# Editing a minibinder against an Aeromonas helix-turn-helix regulator

Target, an Aeromonas helix-turn-helix transcriptional regulator (possibly one domain): MAHKPERHTLPTAGFIRQSVLLPYLGFSASTLWRKVKQSTFPAPVKLSERVTAWSAALVSAWVLSKNTVK

Starting binder, 92 residues: SKEEELERKIQELLRELARTTSVADIEDMIADFFRLALEKFPAGIDRVFRSLMRFFREKAGHLSPGQVAEIMETVEAMHDYFAELARKKLAQ

The predicted pose of the binder on its target:
């Protein structure tokens, strides 16, 4: 297993399922889907024929854009 | 027929939901199903929505009322997103 710093960080590579994504973001599933509909959060991608996930890179960029904007 | 295939898949989903107690797992399963329906059964997106809402109103006794309310709100938000995409796909 990879060792990480004690600080909690959002993954920046790969893909993240909704069930894993939501605890990192701290908002509800309904909020997530409303933001996706409004284009204020990245849309999910087709990871496989039957699996919905989010690009970790796009989610990380989104998070950074919120942390640096006053 | 496409309609019969969708109905069979909906019933399979509902059976799996009836034995799932994790809200997070349930919401993953429903999101995956809406995406499947968008890809293969776009004309059926509203039927998927109605079937899910009926299930959570009438058959989800294994979940607390608060869990049911949260899931139904999420299904509504998913439906808003996927129904718009289905409408665009059908217009192509």
């Amino acid at each position: 297993m990879a060792h990480k710093p004690e600080r909690h960080t959002l993954p920046t590579a790969g893909f993240i399922r909704q069930s894993v994504l939501l605890p990192y973001l701290g908002f509800s599933a309904s909020t997530l889907w409303r933001k996706v509909k409004q284009s204020t959060f990245p849309a999910p991608v087709k990871l496989s024929e039957r699996v919905t996930a989010w690009s970790a890179a796009l989610v990380s960029a989104w998070v950074l854009s919120k942390n640096t904007v006053k | 027929s496409k309609e019969e295939e969708l109905e069979r898949k909906i019933q399979e989903l509902l059976r799996e939901l009836a034995r799932t107690t994790s809200v997070a797992d349930i919401e993953d399963m429903i999101a995956d199903f809406f995406r499947l329906a968008l890809e293969k059964f776009p004309a059926g997106i509203d039927r998927v929505f109605r079937s899910l809402m009926r299930f959570f109103r009438e058959k989800a006794g294994h979940l607390s009322p608060g869990q049911v309310a949260e899931i139904m709100e999420t299904v509504e938000a998913m439906h808003d997103y996927f129904a718009e995409l289905a409408r665009k796909k059908l217009a192509q």

The target site has a helical patch running from A29 to K37, with W33 in the middle. Alongside lie R17, Q18, S19 and the strands and loops from A43 to T52. The binder meets it mainly with helices 2 and 4. All structures and binding effects here are computed, so however plausible, they remain unmeasured predictions.

Each candidate is built on the best design so far and compared with it. Edited positions always belong to the binder.

## K40W+Y81D

This candidate is a far poorer predicted binder, with no reliable pose. Y81 on helix 4 lies against target W33 and V36, a hydrophobic surface that probably suits aspartate badly. On helix 2, tryptophan removes a positive charge near target R50 but adds bulk, so either edit could be responsible.

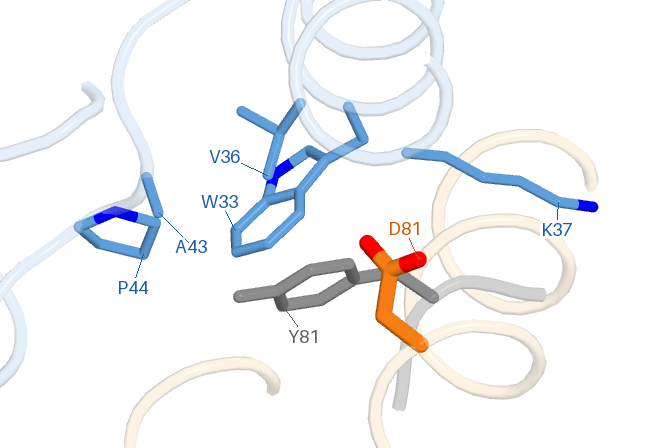
Y81D near target W33, V36 and K37, with the old side chain gray, the new one orange and target residues blue. Each close-up shows one of several predicted models, with close polar atoms joined by dashes; the text follows the consensus of the predictions, so the two can differ.

## E27N+M78K

Predicted affinity falls sharply, and the binder has no dependable placement. E27 only grazes target Q18 and A29, whereas M78 rests on target W33. Putting a charge into that nonpolar contact is the likelier problem.

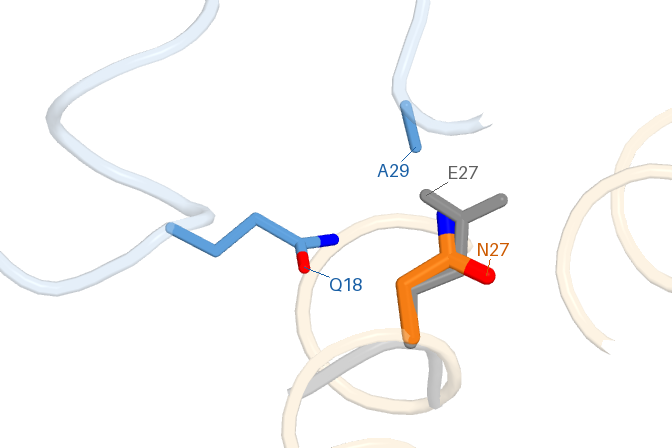
E27N, overlaid on the earlier pose, near target Q18 and A29.

## Y81T+F82L

The pair ranks much lower. T81 touches target W33, V36 and K37 and hydrogen-bonds to the W33 backbone, while L82 still meets W33. However, binder E73 stops packing against target R34, and binder T74 loses its hydrogen bond to the target S30 backbone. The smaller side chains may seat helix 4 less well.

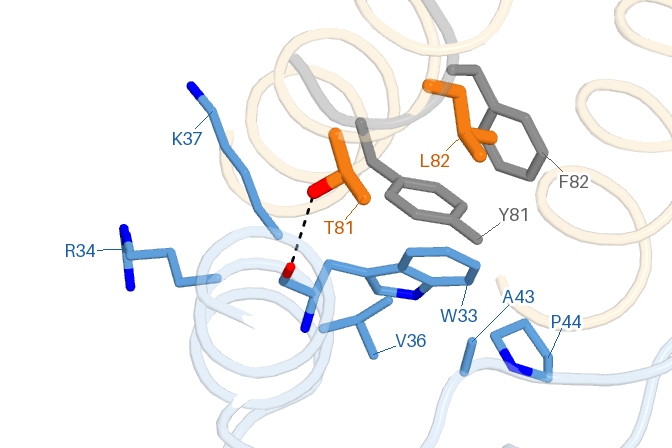
Y81T+F82L beside target W33, V36 and K37.

## D28R+R35E

This double charge reversal is far inferior by the score and yields no trustworthy pose. D28 hydrogen-bonds to target S19 and sits against R17, where an arginine would probably be repelled. The effect of changing R35, which leans on target K46, cannot be separated out.

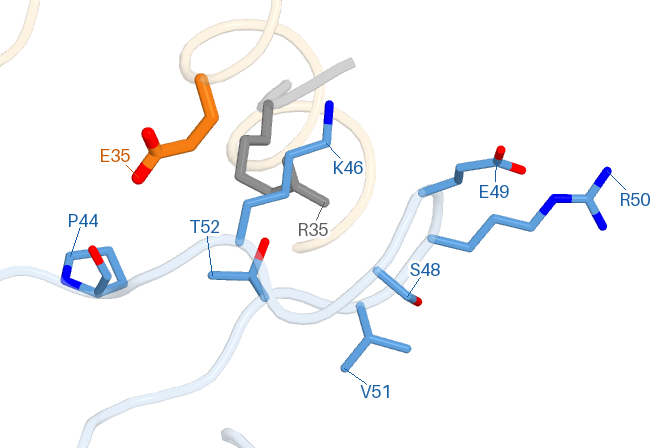
R35E near target K46, E49 and T52.

## D28P+A31K+F82K

Predicted affinity drops steeply, with the pose unresolved. Proline cannot make the side-chain hydrogen bond from D28 to target S19, and it may distort helix 2. A31 and F82 both border target W33, so the lysines also bring charge close to its ring.

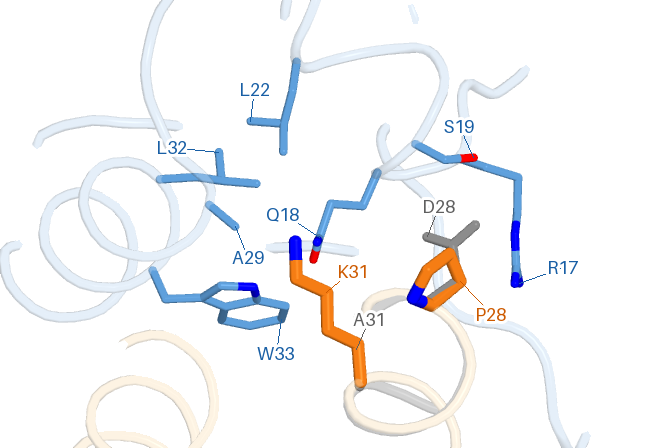
D28P+A31K, overlaid on the earlier pose, near target R17, S19 and W33.

## D32E+M78F+D80A

The result is a much poorer predicted binder with no settled pose. D32 forms a salt bridge with target R17 and hydrogen-bonds to the T52 backbone, a geometry that longer glutamate may miss. A rigid ring at 78 could also fit target W33 less well than methionine. D80 only brushes target K37.

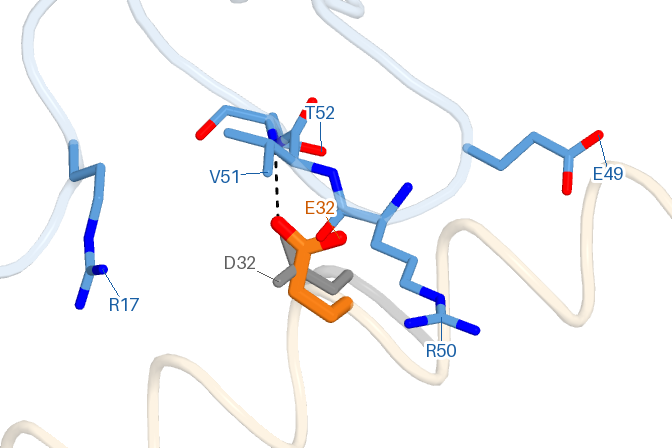
D32E near target R17, R50 and T52.

## E27Q+A77I

Predicted affinity is essentially unchanged. Q27 packs against target A29 and makes a backbone hydrogen bond with Q18, while I77 covers target S30, W33 and R34, which alanine hardly reaches. Binder D80 gains contact with target K37, but binder E73 loses its packing on R34. The added contacts bring no net benefit, and the starting design stays.

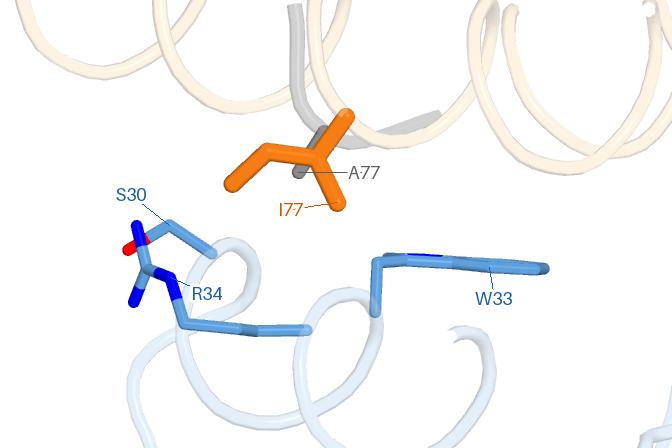
A77I beside target S30, W33 and R34.

## T74S+A77D+Y81N

This candidate ranks far lower and has no credible pose. It removes the methyl of T74, which sits against target A29 and S30, puts an acid near target W33, and takes away the Y81 ring. Together these probably leave helix 4 too polar for the patch.

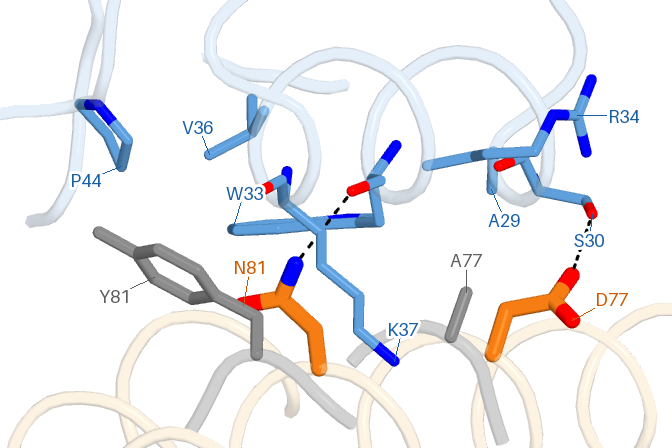
Y81N+A77D near target S30, W33 and V36.

## R35Q+F82R+E84D

The ranking holds about level, so the edits are not kept. Q35 still touches target K46, R82 still lies against target W33, and position 84 remains marginal, though binder D28 stops packing on target R17. Position 82 apparently need not be aromatic, which points toward Y81T in the earlier Y81T+F82L loss.

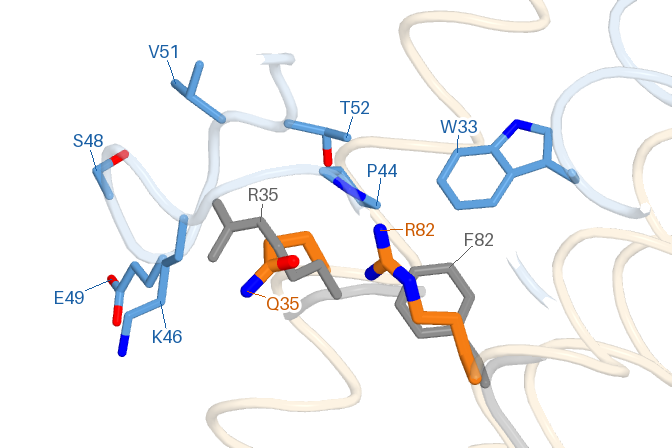
R35Q+F82R near target K46 and W33.

## D28E+D80P

This is a better predicted binder, and both edits carry forward. E28 keeps the hydrogen bonds to target S19, adding a salt bridge with R17 and a hydrogen bond to the Q18 backbone. Its extra reach plausibly helps. P80 now packs against target K37, although proline usually strains a helix and its own contribution is unknown.

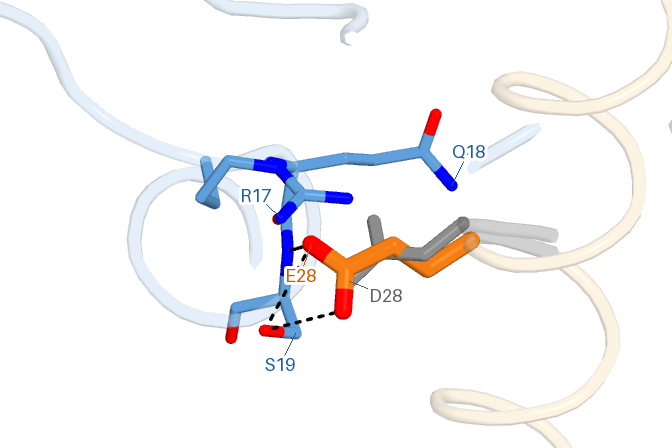
D28E beside target R17, Q18 and S19.

## E39K+A77K

Predicted affinity falls a long way. K39 trades the salt bridge that E39 makes with target K46 for one with target E49. K77 extends from target S30 to W33 and R34, while binder E73 loses its salt bridge with R34. Both lysines land near positive target residues, which may explain the drop.

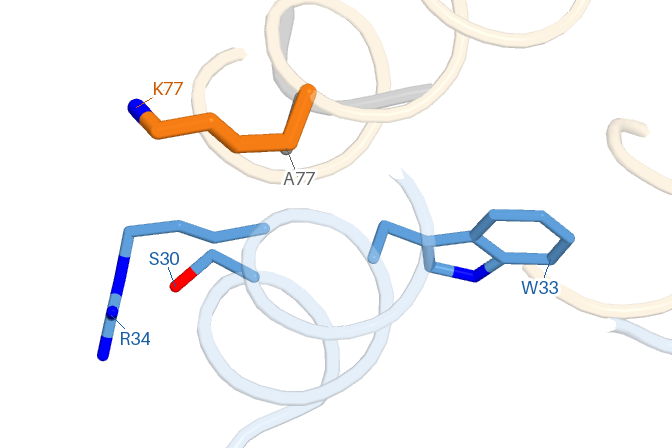
A77K beside target S30, W33 and R34.

## K9E+K40R

The pair is superior by the score and joins the best design so far. On helix 1, K9 has no lasting contact, whereas E9 forms a salt bridge with target R50. R40 keeps the lysine's salt bridge to target E49 and adds packing, though it sits near the like-charged R50. Binder D32, L36 and E39 also gain packing, while E28 loses its bond to the target S19 backbone. Better charge matching along this loop is a reasonable explanation.

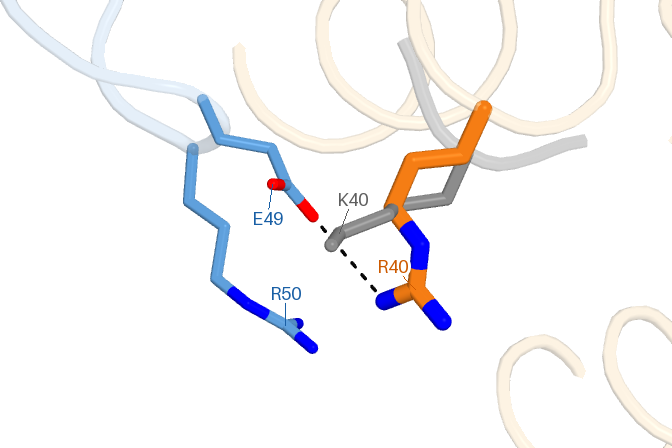
K40R beside target E49 and R50.

## A24H+A31I+E39M

This candidate ranks lower. H24 reaches target S19, and I31 spreads from target W33 to Q18 and T52. M39 still touches target K46 but cannot form the salt bridge. Binder E9 also loses its bridge to target R50, and binder L36 its contacts with target E49. The new packing seems not to repay these losses.

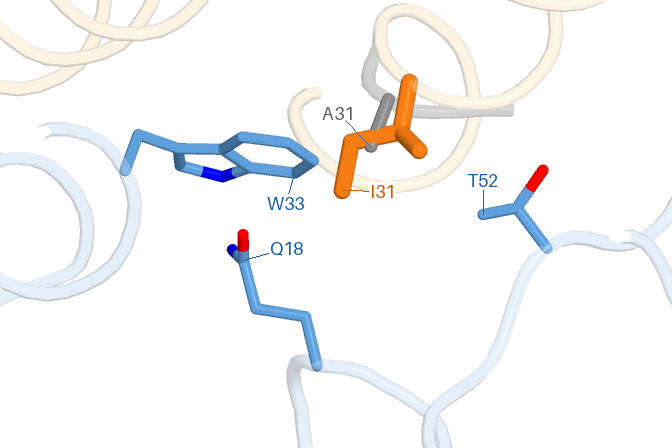
A31I among target Q18, W33 and T52.

## R35M+L36M+F49G

Predicted affinity rises, and all three edits are kept. Where R35 meets only target K46, M35 lies across P44, V45, K46 and T52. A neutral, flexible chain probably suits this strand surface and avoids a like charge beside K46. Binder D32 gains a further hydrogen bond to target T52.

M36 keeps packing on target E49 but loses the backbone bond there and the contact with R50. Binder position 49, on helix 3, has no stable target contact before or after, so the contacts cannot explain any effect of the glycine.

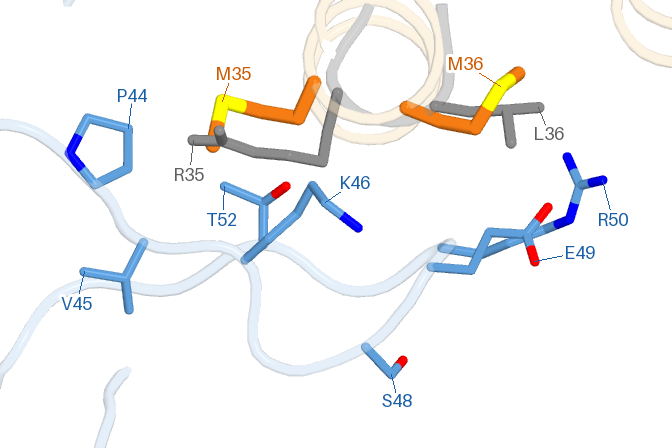
R35M+L36M near target P44, K46, E49 and T52.

## A31F+D32Q

The candidate is far inferior by the score. F31 reaches beyond target W33 to Q18, P44, T52 and W54. Neutral Q32 keeps the hydrogen bond to the target T52 backbone but loses the R17 salt bridge, the R50 packing and the other bond to T52. Binder E9 also parts from target R50. Lost charge, crowding by the ring, or both could be at work.

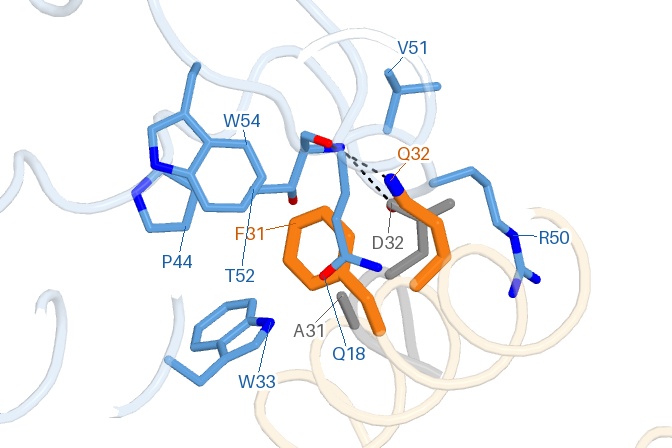
A31F+D32Q near target W33, R50 and T52.

## E9M+E28V+A77F

Predicted affinity falls heavily. M9 loses the salt bridge to target R50, and V28 gives up target R17 and S19 for packing against Q18. F77 covers target S30, W33 and R34, but binder E73 loses its bridge to R34. Hydrophobic contact appears to be a poor substitute for these charge pairs.

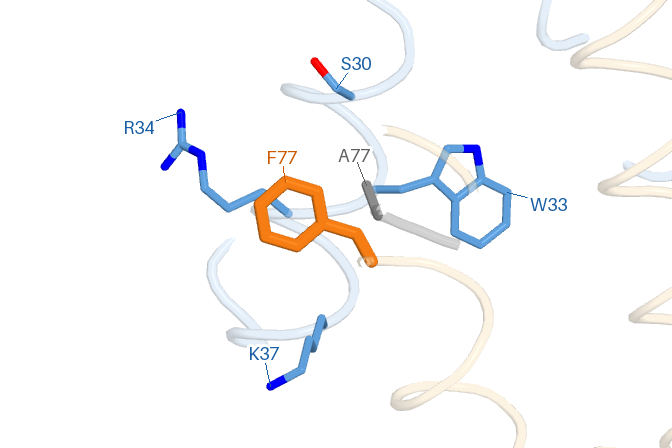
A77F beside target S30, W33 and R34.

## What this target wants from a binder

The best design overall carries K9E+D28E+R35M+L36M+K40R+F49G+D80P. It ranks far above the start and has a confidently modelled interface.

Final sequence: SKEEELEREIQELLRELARTTSVADIEEMIADFFMMALERFPAGIDRVGRSLMRFFREKAGHLSPGQVAEIMETVEAMHPYFAELARKKLAQ

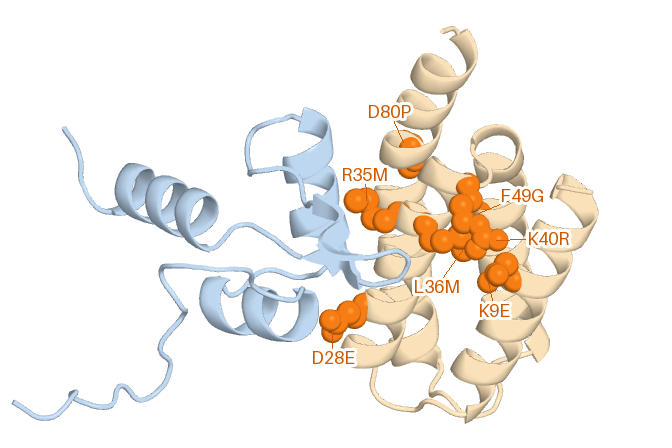
The final complex, with the target pale blue, the binder pale orange and side chains that differ from the start as orange spheres.

Because the edits come in groups, advice on single positions is inferred. The predictions favor acidic binder residues facing the target's basic ones: E9 with R50, E28 and D32 with R17, E39 with K46, and E73 with R34. E28 and D32 also hydrogen-bond to target S19 and T52, while binder R40 pairs with target E49.

For packing, they favor binder M78 and Y81 against target W33, T74 beside target A29 and S30, and M35 across the target's P44–K46 stretch and T52. Binder position 82 also touches W33 but accepts arginine in one candidate. Alanine suffices at binder positions 31 and 77, where no candidate with a larger residue ranks higher.

The changes to avoid, going by these predictions, are neutralizing or reversing the paired acids, shrinking Y81, and adding bulk at the expense of salt bridges.